# Reading an antibody interface with TusB, mutant by mutant

A loop glutamine, approached by both antibody chains, marks this site on TusB, a sulfurtransferase complex subunit from Shewanella.

Target sequence: MILHHIQTSATSDNALSTCLRYIQAADSILLADDAINALLYQHLRQQLMQYQVFVLQDDVQARGLQEKIDSLSQVQVTIIDYNEFVAQSLQHSKVITW

Starting antibody variable domains: VH: QVQLQESGPGLVKPSETLSLTCTVSGFKVGSHHGHWVRQAPGKGLEWLGVIKLKGRTLYNTPFTSRLTISVDTSKNQFSLKLSSVTAADTAVYYCARSDGQYFDHWGQGTLVTVSS VL: EIVLTQSPDFQSVTPKEKVTITCRASQSVYKYLHWYQQKPDQSPKLLIKHASELASGIPSRFSGSGSGTDFTLTINSLEAEDAATYYCQQYLNFRATFGQGTKLEIK

Backbone model:
Amino acid sequence: MILHHIQTSATSDNALSTCLRYIQAADSILLADDAINALLYQHLRQQLMQYQVFVLQDDVQARGLQEKIDSLSQVQVTIIDYNEFVAQSLQHSKVITW
Amino acid sequence: QVQLQESGPGLVKPSETLSLTCTVSGFKVGSHHGHWVRQAPGKGLEWLGVIKLKGRTLYNTPFTSRLTISVDTSKNQFSLKLSSVTAADTAVYYCARSDGQYFDHWGQGTLVTVSS
Amino acid sequence: EIVLTQSPDFQSVTPKEKVTITCRASQSVYKYLHWYQQKPDQSPKLLIKHASELASGIPSRFSGSGSGTDFTLTINSLEAEDAATYYCQQYLNFRATFGQGTKLEIK
Repeated sequence: MILHHIQTSATSDNALSTCLRYIQAADSILLADDAINALLYQHLRQQLMQYQVFVLQDDVQARGLQEKIDSLSQVQVTIIDYNEFVAQSLQHSKVITW
Repeated sequence: QVQLQESGPGLVKPSETLSLTCTVSGFKVGSHHGHWVRQAPGKGLEWLGVIKLKGRTLYNTPFTSRLTISVDTSKNQFSLKLSSVTAADTAVYYCARSDGQYFDHWGQGTLVTVSS
Repeated sequence: EIVLTQSPDFQSVTPKEKVTITCRASQSVYKYLHWYQQKPDQSPKLLIKHASELASGIPSRFSGSGSGTDFTLTINSLEAEDAATYYCQQYLNFRATFGQGTKLEIK
């Protein structure tokens, strides 16, 4: 059970798309920094909806995305703080940054 | 308008397989997670399992050996099979969908009685 | 497995009273704790989502609060129609659990 860590925008590189080709059903995704913007695109939400998705509260606040993320209907997005991210990292067998 | 409706036999004999179908309208089964929840008479809600995107399932631990949840996208349905039933499986069975992390729509429920 | 424990199991209440029901999670569910009302012979009905957000069509006398492990459902001025059983629920990591239920009856 792997936690996949994505830090860059889906529009700037292939990190998320590459992750999605190798991710397994029990794995989780953390969208950090500009990667959080993937949630604004329907076609990416449709690919993410089958996985547990975490985002950091500080990244959400910095981008003004709280209400948008809370309104998402099909994606299971969990907003966590840094301590909760550390706890999640310890619950997974490893973390891969893409 | 989102609707879910359970259907299937109301009476099942011990040791046989309980089989129910949830017919949905107002959304496509592949667009939301589908759930089965049951409630024994006078008891609380018990989550049985979920069917997710592309038919992947997760079952509540006590049911992993007896429970099968499946989807038929052409009929816009998902289904429950519970094998080797006993009187303890007598309950009202609900199908529901989740919207993110909460169950926003429920079927009306169907009573299934397990009796010889 | 995330266990949700409600308190009390049963409460006999007078109309117009303020009622509180608690739900405690065995581990953090962040804000992702939801409340349902179930009247006799009916399906559960969503009341509160994300700990404190009222579901569509729910009267403002209902409110929710909490985060992490401790959550509260409040009915500020109980009406006779609020006699029902109330459940908390979470669905993290695609495994849902419900609290055992709290039954409210009118005195």

Every structure here, and every gain, loss or tie, is computed rather than measured. Each mutant is compared with the template, the best design so far. Numbering is sequential along each chain, and residues not marked heavy-chain or light-chain belong to the target.

## Aspartate in place of heavy-chain Ser31, proline in place of heavy-chain Leu53

Q: The serine's backbone hydrogen-bonds to Gln74, and the leucine rests against Met49 and Gln50. What do these mutations do?

A: Together they are predicted to be neutral, and the template stays. The backbone bond survives and proline still touches Met49, which may suffice.

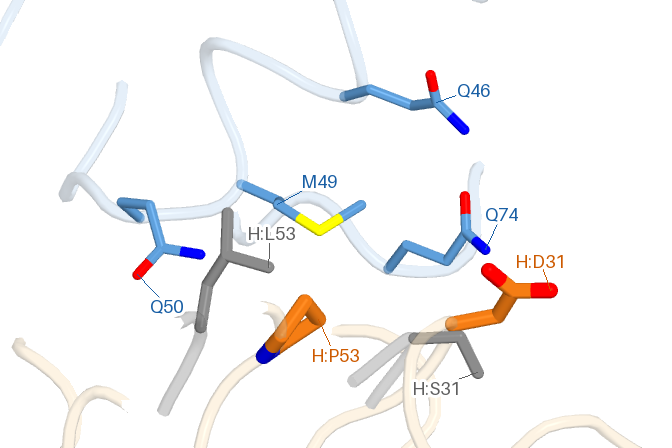
Heavy-chain Asp31 and Pro53 near Met49, Gln50 and Gln74, with old side chains gray, new ones orange and target residues blue. Throughout, dashed lines are the polar contacts of just the one model drawn; the text goes by what most predictions agree on, which may be fewer bonds.

## Glutamate in place of light-chain Tyr32

Q: The tyrosine lies against Thr78 and hydrogen-bonds to the Val77 and Ile79 backbones. Can glutamate substitute?

A: This mutant scores below the template. Glutamate only grazes Val77 and Thr78, and light-chain Lys31 loses its salt bridge to Asp70. The ring probably supplies packing while positioning its hydroxyl.

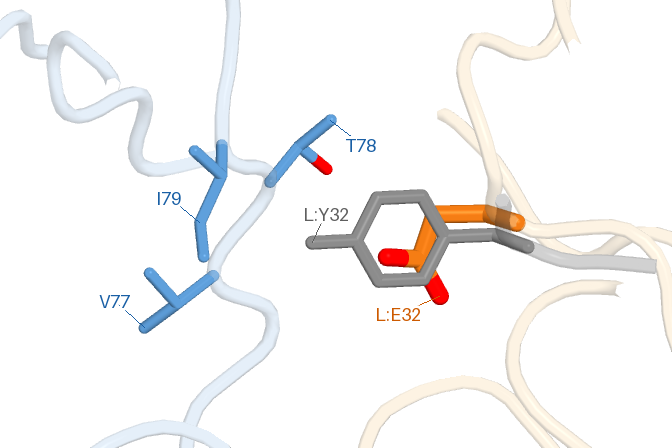
Light-chain Glu32 beside Val77, Thr78 and Ile79.

## Arginine in place of heavy-chain Lys52

Q: The lysine hardly reaches Gln50. Does another positive residue behave differently?

A: Arginine is superior by the score and enters the template. It hydrogen-bonds to the Gln50 backbone, though contacts also shift elsewhere, so that bond may not explain the gain.

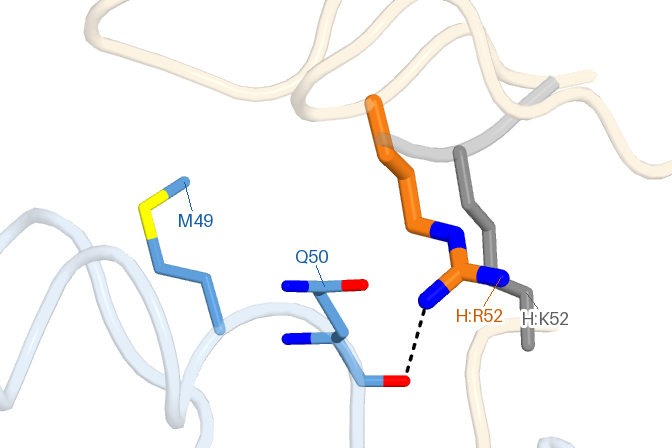
Heavy-chain Arg52 with Met49 and Gln50.

## Glutamate in place of heavy-chain Ser31

Q: The serine now only brushes Met49 and Gln74. What does a longer, acidic residue bring?

A: The score is essentially unchanged, so serine stays. Glutamate bonds to Gln74 through its backbone, which likely needs no particular side chain.

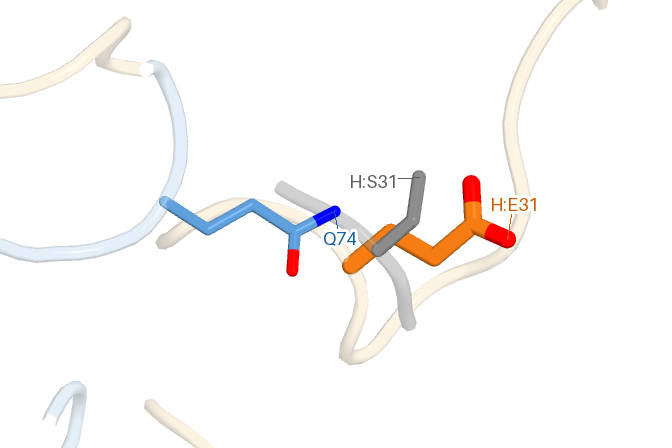
Heavy-chain Glu31 near Gln74.

## Tyrosine in place of heavy-chain Asp99, asparagine in place of light-chain Tyr30

Q: The aspartate bonds to the Ser73 backbone; the original tyrosine covers Thr78, Ile80 and Glu84 and bonds to Gln88. How does the pair fare?

A: It scores far below the template, with no reliable binding geometry. Losing the light-chain ring is a plausible cause, but neither mutation is tested alone.

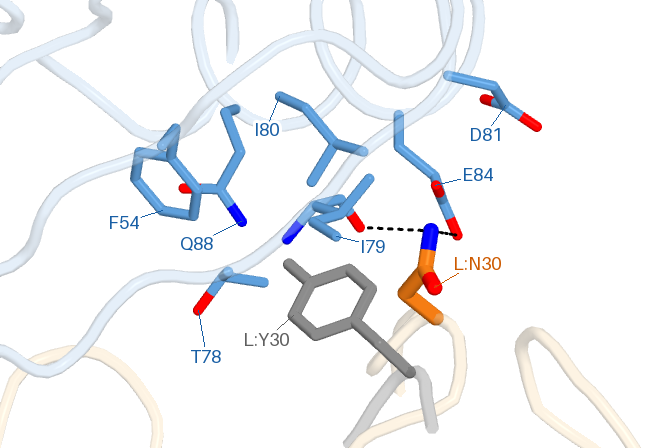
Light-chain position 30, mutated to asparagine, with Thr78, Ile80, Glu84 and Gln88.

## Arginine in place of light-chain His50

Q: The histidine leans on Asp70. What follows from a positive charge here?

A: The predicted effect is neutral, and histidine remains. Arginine touches Asp70 without forming a salt bridge, perhaps explaining the tie.

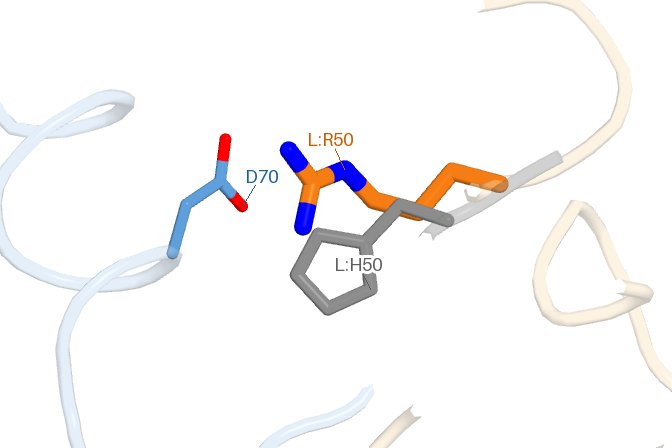
Light-chain Arg50 beside Asp70.

## Arginine in place of heavy-chain Gly100, phenylalanine in place of light-chain Asn93

Q: The glycine shares a backbone hydrogen bond with Ser73; the asparagine touches Gln52 and bonds through its backbone to Gln76. What does added bulk do?

A: It is expected to enhance affinity, and both mutations join the template. Arginine bonds to the backbones of Ile69, Asp70 and Leu72, while phenylalanine meets Gln52 and Phe54. Carbonyls near a helix end plausibly suit arginine's donors, and Phe54 offers an aromatic partner. This mutant cannot apportion the credit.

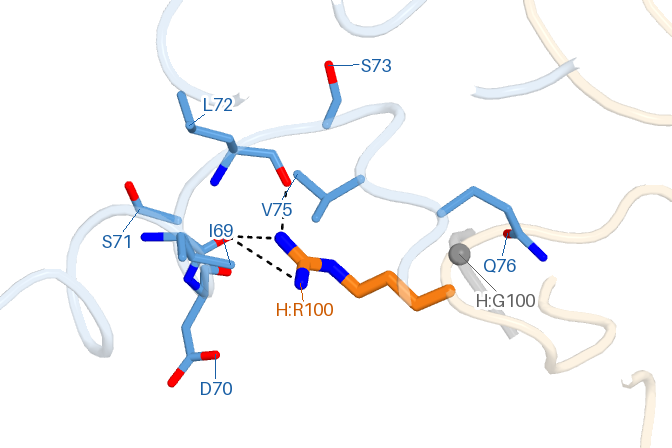
Heavy-chain Arg100 with Ile69, Asp70, Leu72 and Val75.

## Serine in place of heavy-chain Lys54

Q: The lysine scarcely touches Gln50. Does shortening it matter?

A: The mutation is predicted to be deleterious. Serine settles against Gln50 and heavy-chain Ser31 loses its Gln74 bond, but these contacts give no clear explanation.

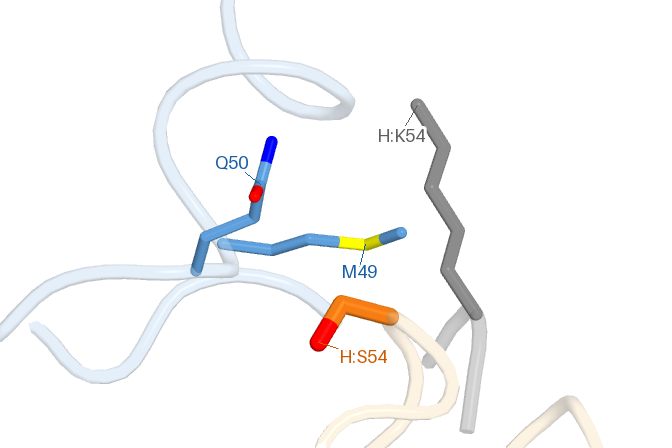
Heavy-chain Ser54 near Met49 and Gln50, with the old binder overlaid on the new pose.

## Lysine in place of light-chain Tyr32, asparagine in place of light-chain Tyr91

Q: The first tyrosine contacts Thr78 and the Ile79 backbone; the second skims Gln76. Can polar, nonaromatic residues serve?

A: The mutant is far inferior by the score and cannot be placed confidently. Lost strand contacts may contribute, although either mutation could be responsible.

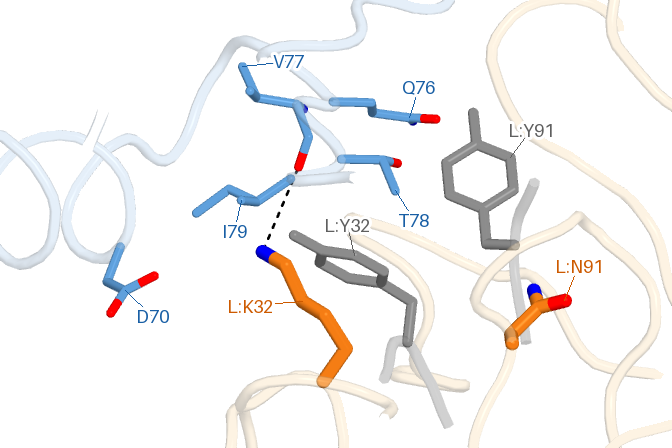
Light-chain positions 32 and 91, mutated to lysine and asparagine, with Gln76, Thr78 and Ile79.

## Aspartate in place of heavy-chain Ser31, asparagine in place of light-chain Phe93

Q: The serine's backbone bonds to Gln74, and the phenylalanine lies against Gln52 and Phe54. What happens when both change?

A: Affinity is expected to fall sharply. Aspartate loses the Gln74 bond; asparagine keeps Gln52 but loses Phe54. Since aspartate was tolerated in an earlier pair, the missing ring seems the likelier cause.

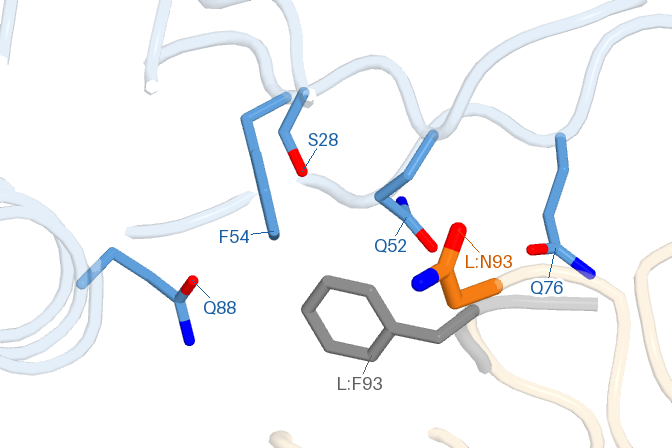
Light-chain Asn93 with Gln52 and Phe54.

## Leucine in place of heavy-chain Arg100

Q: The arginine bonds to the backbone at Ile69, Asp70 and Leu72. Will hydrophobic bulk do as well?

A: Leucine scores below the template. It rests against Ser73 and its side chain cannot donate hydrogen bonds, suggesting that arginine's polar tip matters.

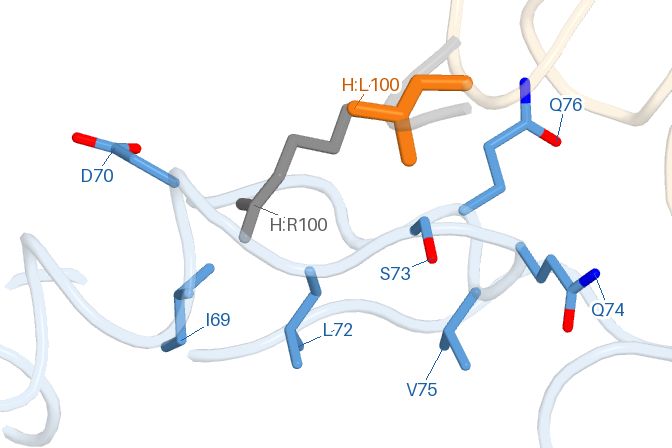
Heavy-chain Leu100 with Ile69, Asp70, Leu72 and Ser73.

## Glutamine in place of heavy-chain Arg52

Q: This arginine bonds to the Gln50 backbone. How does an uncharged amide compare?

A: The two score about level, and arginine stays. Glutamine loses the bond, while neighbouring heavy-chain residues gain contacts with Ala25, Met49 and Gln74. Either these compensate or the bond contributes little.

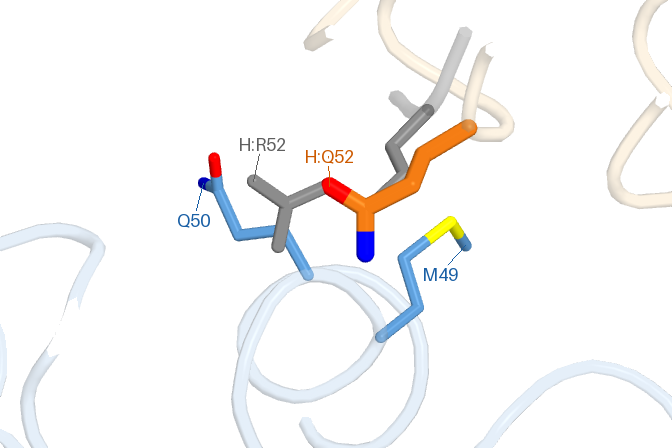
Heavy-chain Gln52 near Met49 and Gln50.

## Phenylalanine in place of both heavy-chain Gln101 and light-chain Tyr30

Q: The glutamine hydrogen-bonds with Gln76, Val77 and Thr78; the tyrosine spans Phe54, Thr78, Ile80 and Glu84 and bonds to Gln88. What do nonpolar rings offer?

A: The pair is expected to reduce affinity. The heavy-chain ring only grazes Val77, while the light-chain ring keeps its packing without the Gln88 bond. Lost hydrogen bonds at either position could account for this.

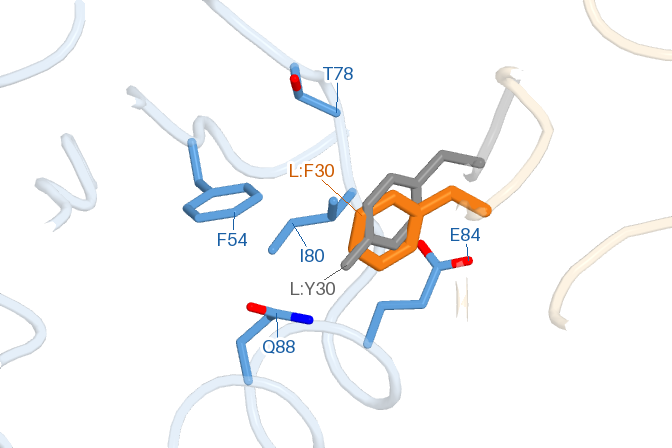
Light-chain Phe30 with Phe54, Thr78, Ile80, Glu84 and Gln88.

## Histidine in place of heavy-chain Lys54

Q: The lysine makes only glancing contact with Gln50. What about histidine?

A: It is predicted to be neutral, and lysine stays. As with serine, Gln50 is contacted and heavy-chain Ser31 loses its bond, so those changes cannot explain the differing outcomes.

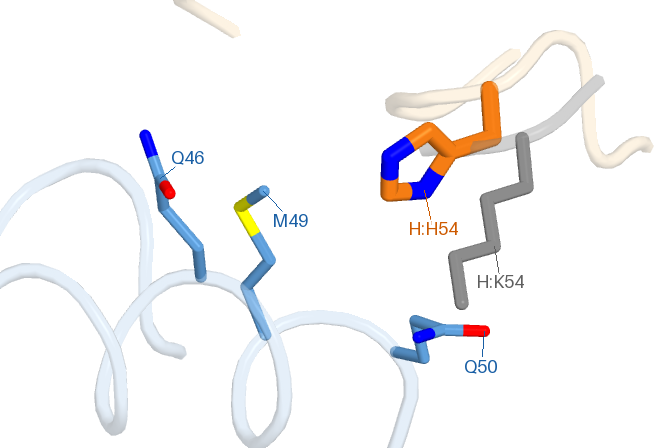
Heavy-chain His54 with Gln46, Met49 and Gln50.

## Aspartate in place of light-chain Tyr32, histidine in place of light-chain Phe93

Q: The tyrosine engages Thr78 and the Ile79 backbone, and the phenylalanine meets Gln52 and Phe54. Where does this mutant land?

A: It is inferior by the score. Histidine preserves the ring contacts, whereas aspartate bonds to Thr78 but loses Ile79. That points tentatively to the missing tyrosine.

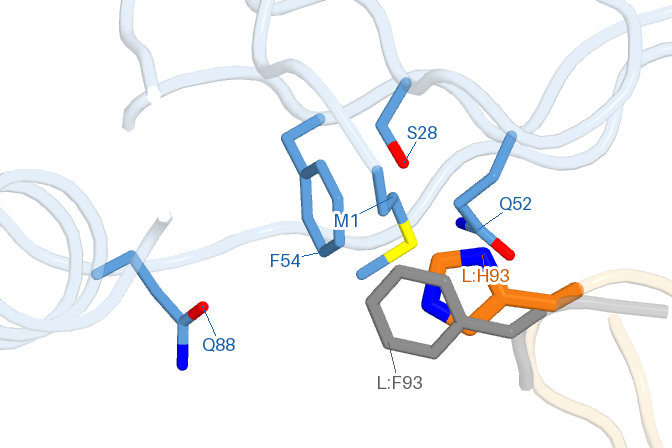
Light-chain His93 beside Gln52 and Phe54.

## Serine in place of light-chain Phe93

Q: The phenylalanine sits against Gln52 and Phe54, its backbone bonding to Gln52. Is a small polar residue enough?

A: Serine is predicted to be strongly deleterious, and no dependable complex emerges. This single mutation supports the inference that the ring anchors the interface.

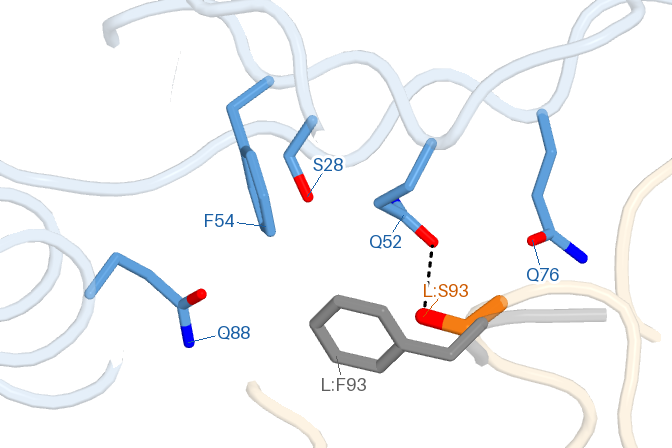
Light-chain position 93, mutated to serine, with Gln52 and Phe54.

## What TusB wants from a binder

The best design carries heavy-chain Arg52, heavy-chain Arg100 and light-chain Phe93. It scores far above the start, and its interface is predicted with moderate confidence.

Final sequences: VH: QVQLQESGPGLVKPSETLSLTCTVSGFKVGSHHGHWVRQAPGKGLEWLGVIRLKGRTLYNTPFTSRLTISVDTSKNQFSLKLSSVTAADTAVYYCARSDRQYFDHWGQGTLVTVSS VL: EIVLTQSPDFQSVTPKEKVTITCRASQSVYKYLHWYQQKPDQSPKLLIKHASELASGIPSRFSGSGSGTDFTLTINSLEAEDAATYYCQQYLFFRATFGQGTKLEIK

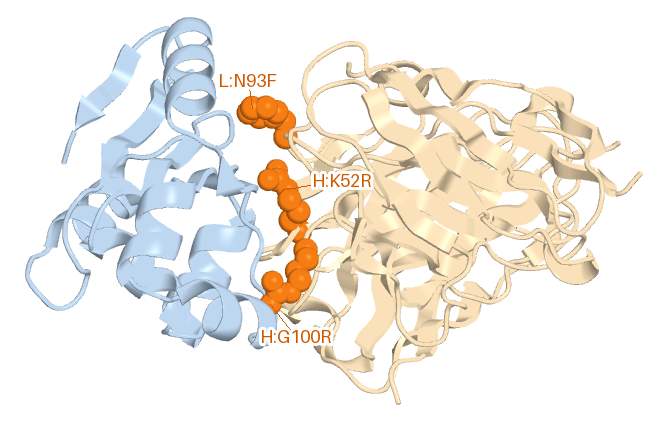
The final complex, with the target pale blue, the binder pale orange and side chains differing from the start as orange spheres.

The predictions favor phenylalanine at light-chain 93, against Gln52 and Phe54, and arginine at heavy-chain 100, bonding to the backbone around Asp70. Along the Thr78 strand they favor light-chain Tyr32 and, on evidence from paired mutations only, light-chain Tyr30 and heavy-chain Gln101, all offering side-chain hydrogen bonds.

Heavy-chain 31 tolerates glutamate, heavy-chain 52 accepts arginine or glutamine, and heavy-chain 54 accepts lysine or histidine but fares worse with serine. The predictions disfavor small polar residues at light-chain 93, charged residues at light-chain 32, and trading the hydrogen-bonding tip of heavy-chain Arg100 for hydrophobic bulk.